Scientist: The target is the DUF7683 domain-containing protein from Treponema, possibly one domain of a longer sequence: MLERSITIFDNKTELLIKEIVITPNFSLLKKKYKEELNTDPLLYYEYEIKKDDVEFYKKLIDIDFEFDKYSYFLSCSEVK

Scientist: The binder is an antibody Fv, with heavy and light variable domains numbered sequentially along each chain. This is the starting design: VH: EVKLLESGPGLVAPSESLSITCTISGFSRRNLGVSWIRQPPGKGLEWLGVIATSRLIIFNSLFKSRLSITRDNSKSQVFLEMDSLQTDDTAMYYCAKPDPKYNKTYWGQGTSVTVSS VL: EIVMTQSPKFMSTSIGDRVNITCKATQNVEKYVTWYQQKPGQSPQALIFLASKRATGVPARFTGSGSGTDFTLTINNVKSEDLADYFCLQYFSGEHTFGSGTKLEIK

Modelled complex:
Amino acid sequence: MLERSITIFDNKTELLIKEIVITPNFSLLKKKYKEELNTDPLLYYEYEIKKDDVEFYKKLIDIDFEFDKYSYFLSCSEVK
Amino acid sequence: EVKLLESGPGLVAPSESLSITCTISGFSRRNLGVSWIRQPPGKGLEWLGVIATSRLIIFNSLFKSRLSITRDNSKSQVFLEMDSLQTDDTAMYYCAKPDPKYNKTYWGQGTSVTVSS
Amino acid sequence: EIVMTQSPKFMSTSIGDRVNITCKATQNVEKYVTWYQQKPGQSPQALIFLASKRATGVPARFTGSGSGTDFTLTINNVKSEDLADYFCLQYFSGEHTFGSGTKLEIK
């Protein structure tokens, strides 16, 4: 079973701080990442969330991005 | 500049284990998704597996029982391990990484592994 | 597992010719096929993604077509530097599968 999440890492320690499970509409996710589909049609790879991406992700979750302190990634995991 | 570099043992005795390192430069230490491919001498390409994220690893089902893929983010390295080698595991081993920004896939130069007594 | 049946195994051609190489998938892979070129002594290089989209820097004489289960790589106006092995790859599923390859030789 596959699960998508936003993983949050501390910029100083490089440790995972938090993982927020999301259930995005896959059609909308593919539209966001249409160029990445060239090589990753299932969007299995990790993608860093940057300032330009904030508007998209605020529609999915209610968090305040603090890029000076943290790094954020769209991630995919196999869950049993 | 993006580079992928494989390094491995060169020669391995039958029944022993193989460990190959893919060193990645030109990407974030958290963007280390790679696939592994091998090519026996004079033969075609065999897809071995991919580590897409630290918790999403997919293997070729024919090799699944013998393979492990891990990574060390601090060193920007990905490791392929294969157990119980036989002579037909002799091949060139490659790591490859997609780059959607430039619509291409980067391949290392490969590392030759020979399984022989 | 999705099997890619590639043909022909060998093809001998002349400069200026048109060459077709085919792959058939055992199940629908939509457009998720990559064509690779491997010149002697080199690592493989992607030519075509998504069945028909040329990778950066690939000459226009290479074209890809097909969707679903049937895919074709066409090389128009073959040149001497096209001497290589060619492979298809399905990447529709999580487990990827290469075709067996086609060796292109120049007469």

Scientist: The site looks awkward. It has many acids, including Glu14, Glu19, Glu35, Glu46 and Glu78, but also Phe9, Phe73 and a run of tyrosines at 44, 45 and 47. How does one surface serve both?

Colleague: By dividing the work. In the model, heavy-chain arginines face the acids, while small and greasy side chains from both chains meet the aromatics and the 37–42 stretch. Everything here, structures and binding outcomes alike, is computed from predicted interfaces; none of it has been measured.

Scientist: Start with the light chain's third loop, where Gly94 lies near the target's Leu42 and Tyr44. Would light G94V be considered an affinity-maturing change?

Colleague: No, it is predicted to erode affinity, so the starting design stays the current lead. Gly94 only grazes Leu42 and Tyr44. Val94 settles against Tyr44, yet that extra contact doesn't pay. Perhaps there is little room here for a side chain.

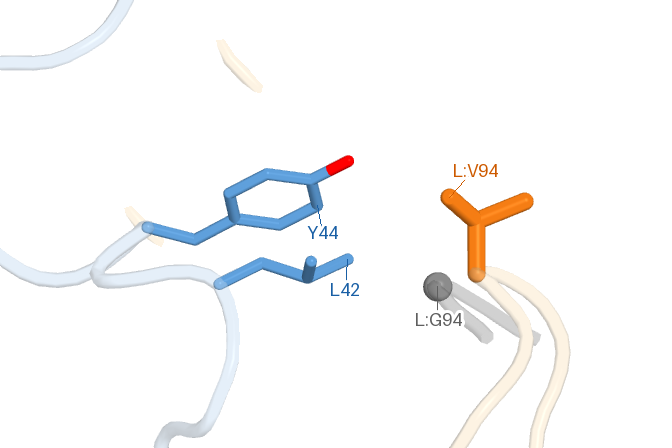
Light G94V with target Leu42 and Tyr44; the old side chain is gray, the new one orange and the target's residues blue. The close-ups each come from a single predicted structure, whose polar contacts are dashed; the discussion ignores those that don't recur across predictions.

Scientist: Same position, but with a charge. Is light G94D something I'd regret ordering, binding-wise?

Colleague: Probably; predicted binding gets much worse, and the lead is unchanged. The model doesn't place Asp94 reliably, so its contacts can't be read. A plausible reason is that a negative charge suits this acid-rich target poorly, on top of whatever a side chain costs here.

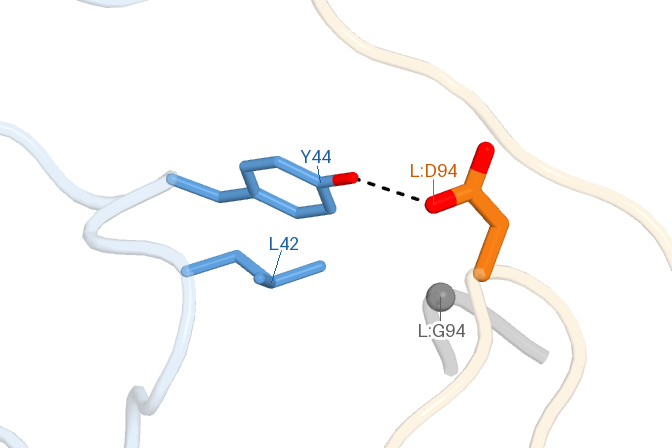
Light G94D, with target Leu42 and Tyr44 drawn.

Scientist: Now the heavy chain's first loop, where Arg30 sits by Phe9, Glu14 and Phe73. Quick question: does heavy R30L make the binder bind the target better?

Colleague: No, it is predicted to bind far worse, and the lead stays put. Arg30 rests against all three residues, and its side chain hydrogen-bonds to the backbone of Glu14. Leu30 keeps the two phenylalanines but loses Glu14 altogether. Leucine has neither the charge nor the polarity to replace that, which probably explains the drop.

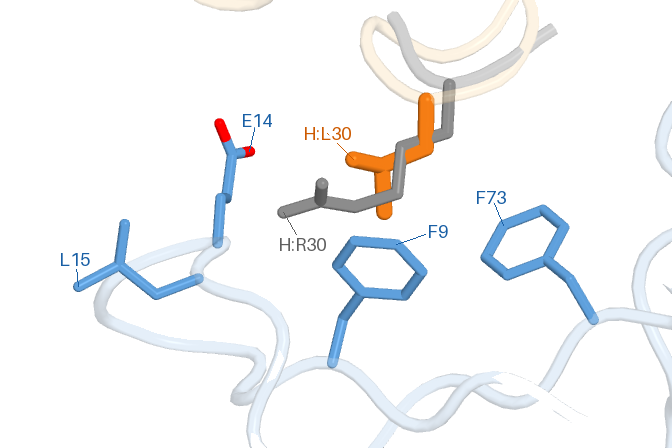
Heavy R30L, with target Phe9, Glu14, Leu15 and Phe73 drawn.

Scientist: There's another arginine in the heavy chain's second loop, Arg55, near Glu19 and Ser77. Heavy R55Y: good idea or bad idea for binding?

Colleague: Bad idea; predicted binding drops sharply, and the candidate is set aside. Arg55 forms a salt bridge with Glu19 and a side-chain hydrogen bond to Ser77, while its backbone pairs with that of Glu78. The pose with Tyr55 isn't trustworthy enough to show what survives, but tyrosine has no positive charge to offer Glu19.

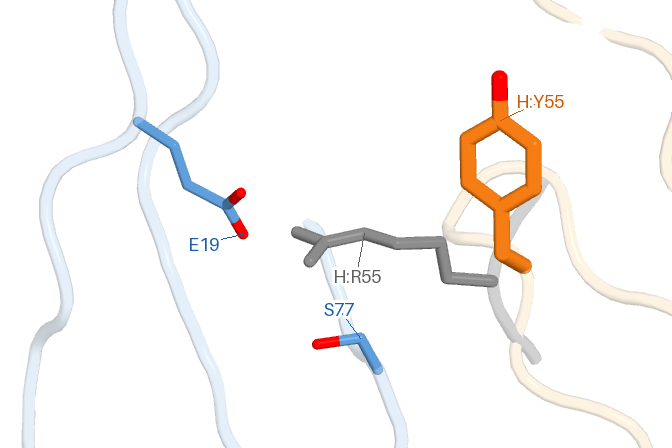
Heavy R55Y, with target Glu19 and Ser77 drawn.

Scientist: Next door, Leu56 touches Tyr44 and Cys76. I'm tempted to drop heavy L56E from the panel. Would that mean missing a better binder?

Colleague: No, drop it; binding is predicted to decline steeply, and the lead holds. Leu56 gives a greasy contact to both residues. Glu56 has no dependable modelled position, but a negative charge replacing a hydrophobic side chain, with Glu78 in the neighbourhood, is a likely source of trouble.

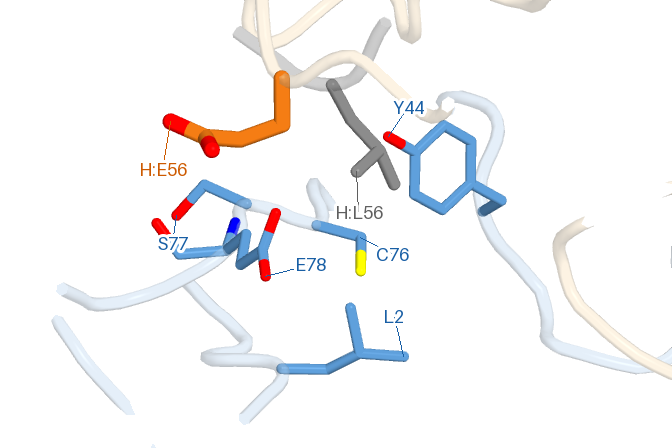
Heavy L56E, with target Leu2, Tyr44, Cys76, Ser77 and Glu78 drawn.

Scientist: Back to Arg30, this time with an aromatic that can still hydrogen-bond. Would heavy R30Y be considered an affinity-maturing change?

Colleague: No, it is predicted to erode affinity, though less severely than R30L did. The lead remains as it was. Tyr30 lies against Phe9 and Phe73 but, like Leu30, loses the hydrogen bond to Glu14's backbone. Neighbouring heavy Arg29 leans further onto Glu14, which evidently doesn't make up for it. Both replacements suggest that arginine's charged, polar end matters here.

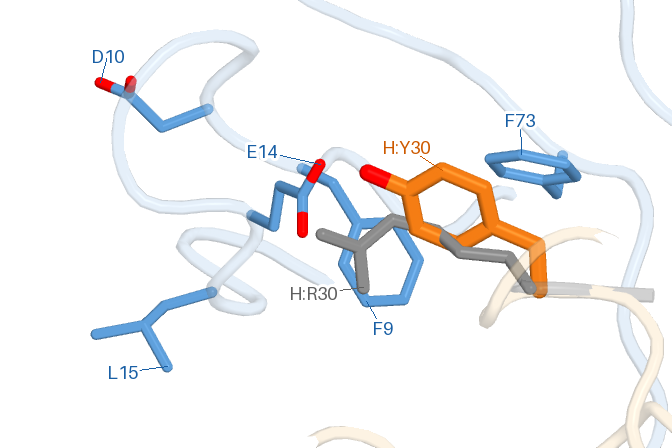
Heavy R30Y, with target Phe9, Asp10, Glu14, Leu15 and Phe73 drawn.

Scientist: Ser54, also in the heavy chain's second loop, has no steady contact with the target. Is heavy S54E something I'd regret ordering, binding-wise?

Colleague: No, it is predicted to improve binding, and it becomes the current lead. The contacts don't say why: Glu54 has no steady target contact either, and heavy Arg30 even stops resting against Glu14. Any benefit must be indirect, or simply not visible in the contacts.

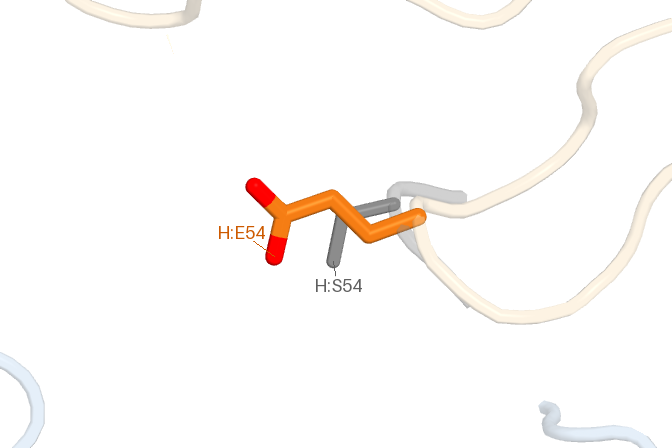
Heavy S54E, where no target residue is close enough to be drawn.

Scientist: With Glu54 in place, I'd revisit the arginine beside it. Does heavy R55Y make the binder bind the target better now?

Colleague: No, it is predicted to bind worse, so Arg55 stays in the lead. This time the pose is readable. Tyr55 still touches Ser77 and keeps the backbone pairing with Glu78, but the salt bridge to Glu19 and the side-chain hydrogen bond to Ser77 are gone. Losing those polar contacts is the likely cost.

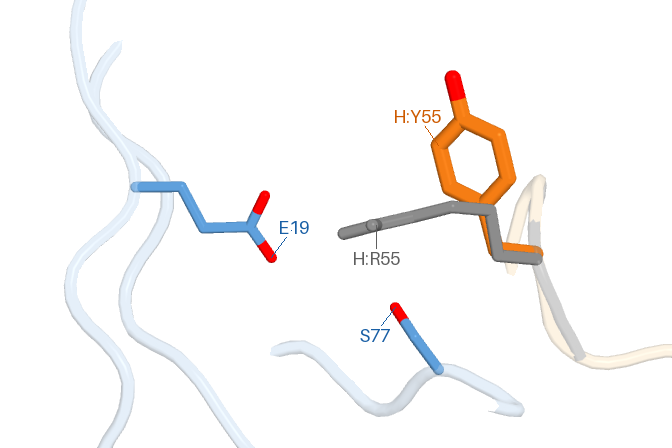
Heavy R55Y in the background carrying Glu54, with target Glu19 and Ser77 drawn.

Scientist: In the heavy chain's first loop, Ser28 sits at the edge, near Phe73. More positive charge for an acidic target, heavy S28R: good idea or bad idea for binding?

Colleague: Neither, really. Predicted binding holds steady, and the lead keeps Ser28. The serine only grazes Phe73, and Arg28 finds no steady contact at all. A charge with no settled partner apparently adds little.

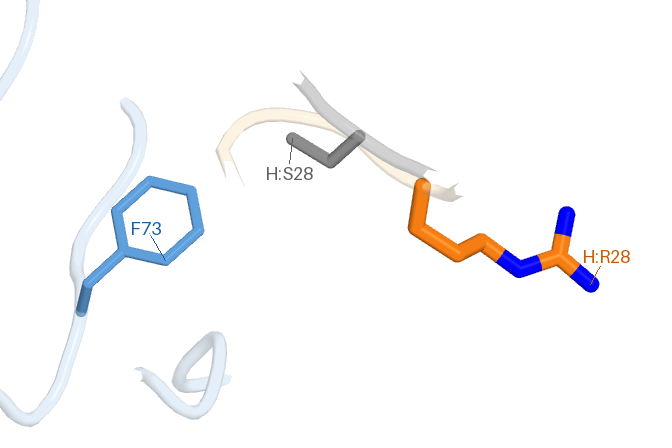
Heavy S28R, with target Phe73 drawn.

Scientist: Ile58, at the far end of the second heavy loop, lies against Tyr44. I'm tempted to drop heavy I58A from the panel. Would that mean missing a better binder?

Colleague: No, drop it; predicted binding falls a long way, and Ile58 stays. Ala58 has no steady contact with the target, so the hold on Tyr44 is lost. The smaller side chain probably leaves the tyrosine's ring without its greasy partner.

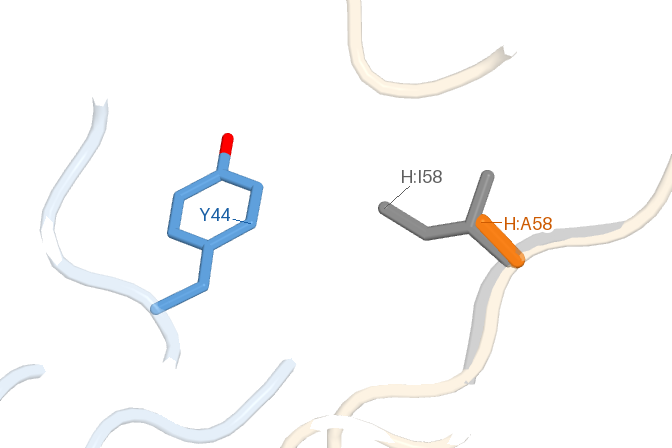
Heavy I58A, with target Tyr44 drawn.

Scientist: Over to the light chain's second loop, where Leu50 is close to Asn38. Would light L50I be considered an affinity-maturing change?

Colleague: Yes, it is predicted to mature affinity, and it joins Glu54 in the current lead. Leu50 made only marginal contact with Asn38, whereas Ile50 rests firmly against it. Heavy Val50 loses its touch on Tyr45 at the same time. The two side chains are equally greasy and similar in size, so the gain may come from shape.

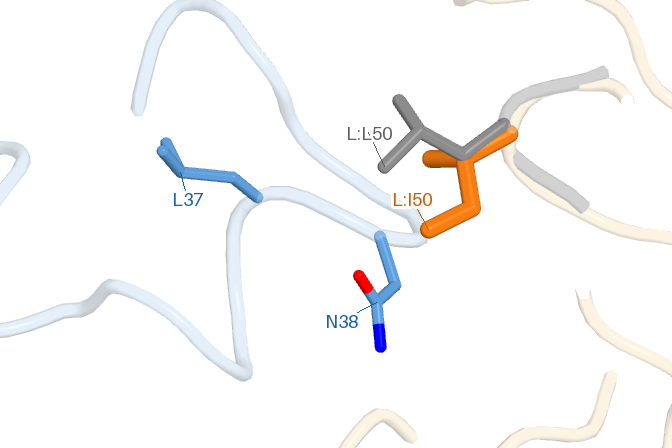
Light L50I, with target Leu37 and Asn38 drawn.

Scientist: A pair next, one in each chain's third loop. Is heavy P98L + light G94P something I'd regret ordering, binding-wise?

Colleague: Probably; predicted binding gets worse, and neither mutation is kept. Pro98 touched Thr39 and Tyr45, while Leu98 keeps only Thr39. Light Pro94 gains contact with Leu42 and Tyr44. Elsewhere, heavy Val50 reaches Tyr45 and heavy Pro100 reaches Tyr47, but heavy Leu56 lets go of Leu2. The two changes came together, so the blame can't be divided.

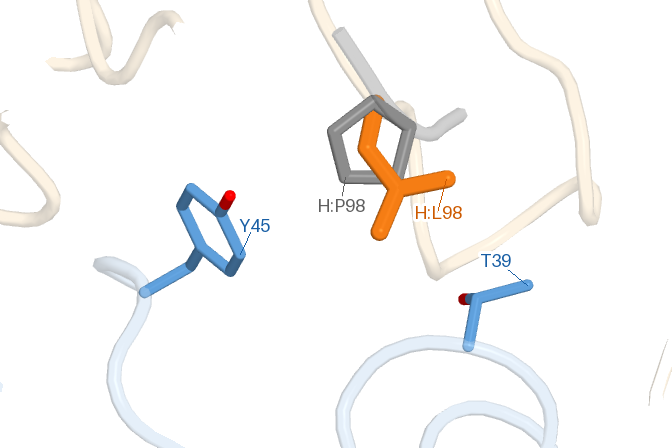
Heavy P98L, from the candidate P98L + G94P, with target Thr39 and Tyr45 drawn.

Scientist: Another pair, both in the light chain: Ala55 has no steady target contact, and Phe92 skims Pro41 and Leu42. Does light A55H + light F92R make the binder bind the target better?

Colleague: Yes, predicted binding goes up, and both mutations enter the current lead. Their own contacts hardly change: His55 has none that is steady, and Arg92 skims the same two residues. Around them, heavy Val50 regains Tyr45 and heavy Pro100 picks up Thr39 and Tyr47, while heavy Leu56 loses Leu2, and heavy Pro98 and light Phe49 lose Thr39. That mixture doesn't explain the gain, or show which mutation matters.

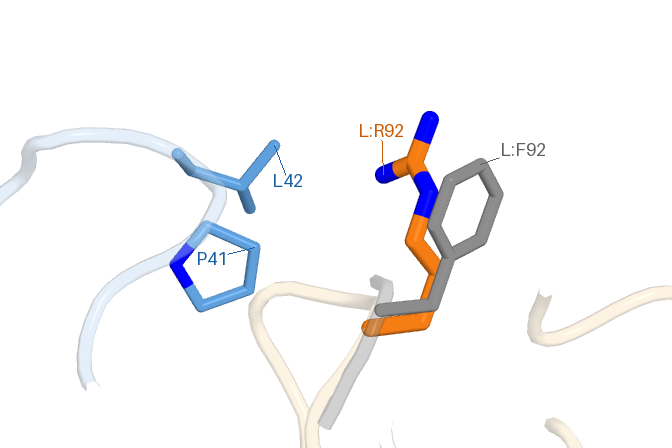
Light F92R, from the candidate A55H + F92R, with target Pro41 and Leu42 drawn.

Scientist: Ser28 again, with a slightly larger side chain. Heavy S28T: good idea or bad idea for binding?

Colleague: Neither. Predicted binding stays level, and the lead keeps serine. Thr28 loses the faint brush with Phe73, and the salt bridge between heavy Arg29 and Glu14 is missing from this model. Why that loss doesn't show in the outcome, the contacts can't say.

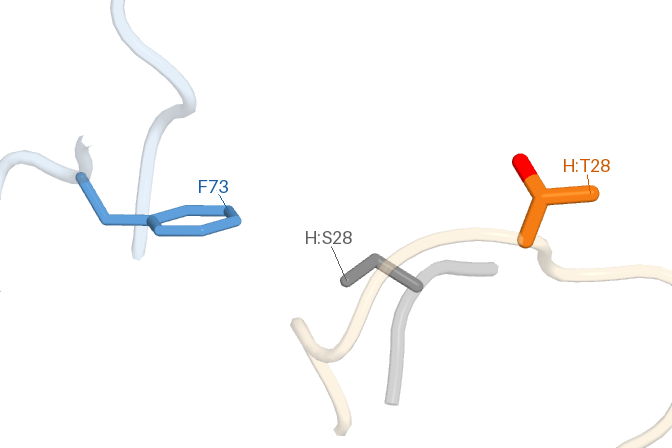
Heavy S28T, with target Phe73 drawn.

Scientist: One from each chain: Thr105, in the heavy chain's third loop near Thr39, and light Ile50 again. I'm tempted to drop heavy T105L + light I50V from the panel. Would that mean missing a better binder?

Colleague: No, it is predicted to bind about the same, so the lead doesn't change. Val50 still rests against Asn38, as Ile50 does. Leu105 gives up a slight touch on Thr39, and heavy Pro100 loses that residue too. With both changed at once, a small gain from one could hide a small loss from the other.

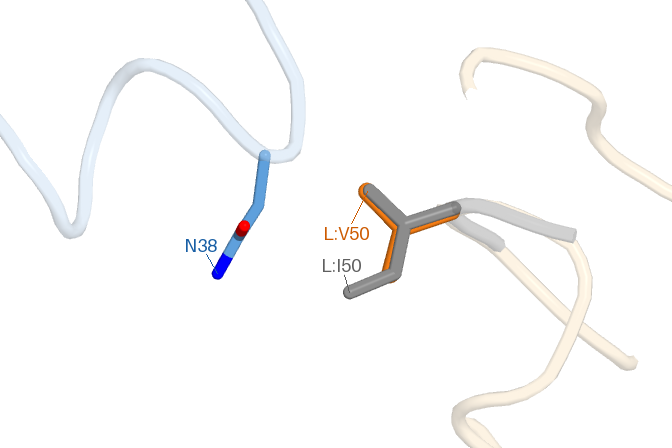
Light I50V, from the candidate T105L + I50V, with target Asn38 drawn.

Scientist: Would heavy S28D be considered an affinity-maturing change?

Colleague: No, predicted affinity stays flat, and Ser28 remains. Asp28 sits close to Glu48, and two negative charges should repel. Against that, heavy Arg30 gains a hydrogen bond to Ser71, and heavy Asn31 gains contact with Glu46, including a hydrogen bond to its backbone. These effects may offset each other.

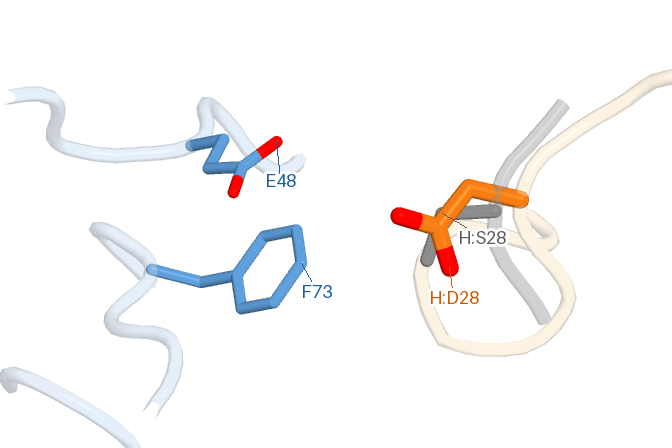
Heavy S28D, with target Glu48 and Phe73 drawn.

Scientist: Asn31, in that same loop, skims Glu46. Is heavy N31R something I'd regret ordering, binding-wise?

Colleague: Not really; predicted binding is unchanged, and the lead keeps Asn31. Arg31 does lie against Glu46, but the model shows no salt bridge, which may be why the added charge brings no visible return.

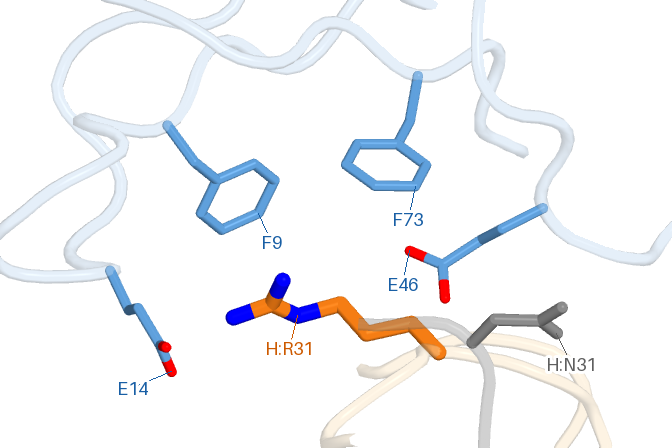
Heavy N31R, with target Phe9, Glu14, Glu46 and Phe73 drawn.

Scientist: And does heavy S28N make the binder bind the target better?

Colleague: No, predicted binding stays about the same, and serine stays. Asn28 makes firmer contact with Phe73 than Ser28 does, but a polar side chain against that ring seems to gain little.

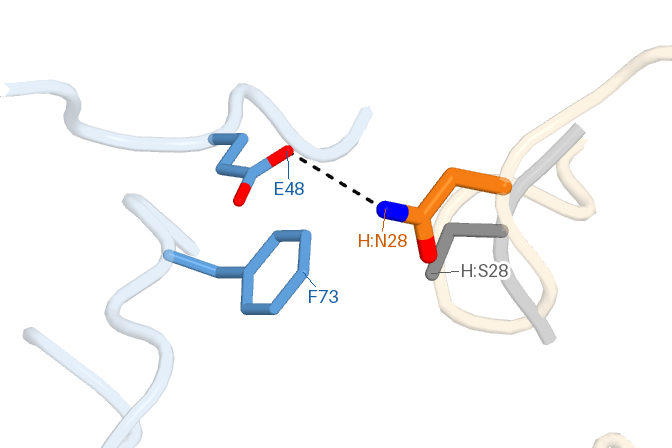
Heavy S28N, with target Glu48 and Phe73 drawn.

Scientist: So which design comes out best overall?

Colleague: The one carrying heavy S54E with light L50I, A55H and F92R, predicted to bind far better than the starting design: VH: EVKLLESGPGLVAPSESLSITCTISGFSRRNLGVSWIRQPPGKGLEWLGVIATERLIIFNSLFKSRLSITRDNSKSQVFLEMDSLQTDDTAMYYCAKPDPKYNKTYWGQGTSVTVSS VL: EIVMTQSPKFMSTSIGDRVNITCKATQNVEKYVTWYQQKPGQSPQALIFIASKRHTGVPARFTGSGSGTDFTLTINNVKSEDLADYFCLQYRSGEHTFGSGTKLEIK

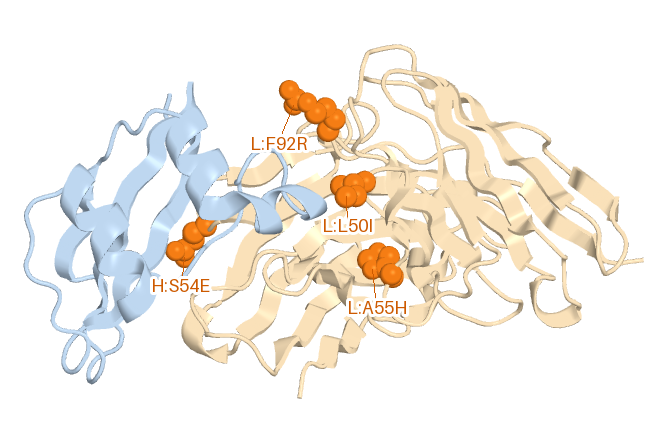
The whole final complex, with the target pale blue, the binder pale orange and the side chains that differ from the start shown as orange spheres.

Scientist: What, then, does this target want from a binder?

Colleague: The predictions favor arginine at heavy 30 and 55. Position 30 needs a side chain that reaches Glu14's backbone as well as the two phenylalanines; position 55 needs positive charge for Glu19 and a polar group for Ser77. Between them and the tyrosines, heavy 56 and 58 call for greasy side chains: glutamate at 56 and alanine at 58 both look very costly.

On the light chain, position 50 suits a branched, greasy residue against Asn38. Isoleucine is favored over leucine, and valine looks comparable, though it was only tried alongside T105L. Light 94 is best left as glycine: valine hurts, aspartate hurts more, and proline came in a losing pair with P98L, so its own share is unknown.

Heavy 28 tolerates arginine, threonine, aspartate and asparagine without visible benefit, and arginine at heavy 31 is equally neutral. Avoid trading the key arginines for neutral side chains, and avoid assuming that a new contact means better binding. Negative charge needs judging by position: it looks harmful at light 94 and heavy 56, yet favorable at heavy 54, for reasons the contacts don't reveal. The light 55 and 92 changes are worth keeping as a pair until they are separated.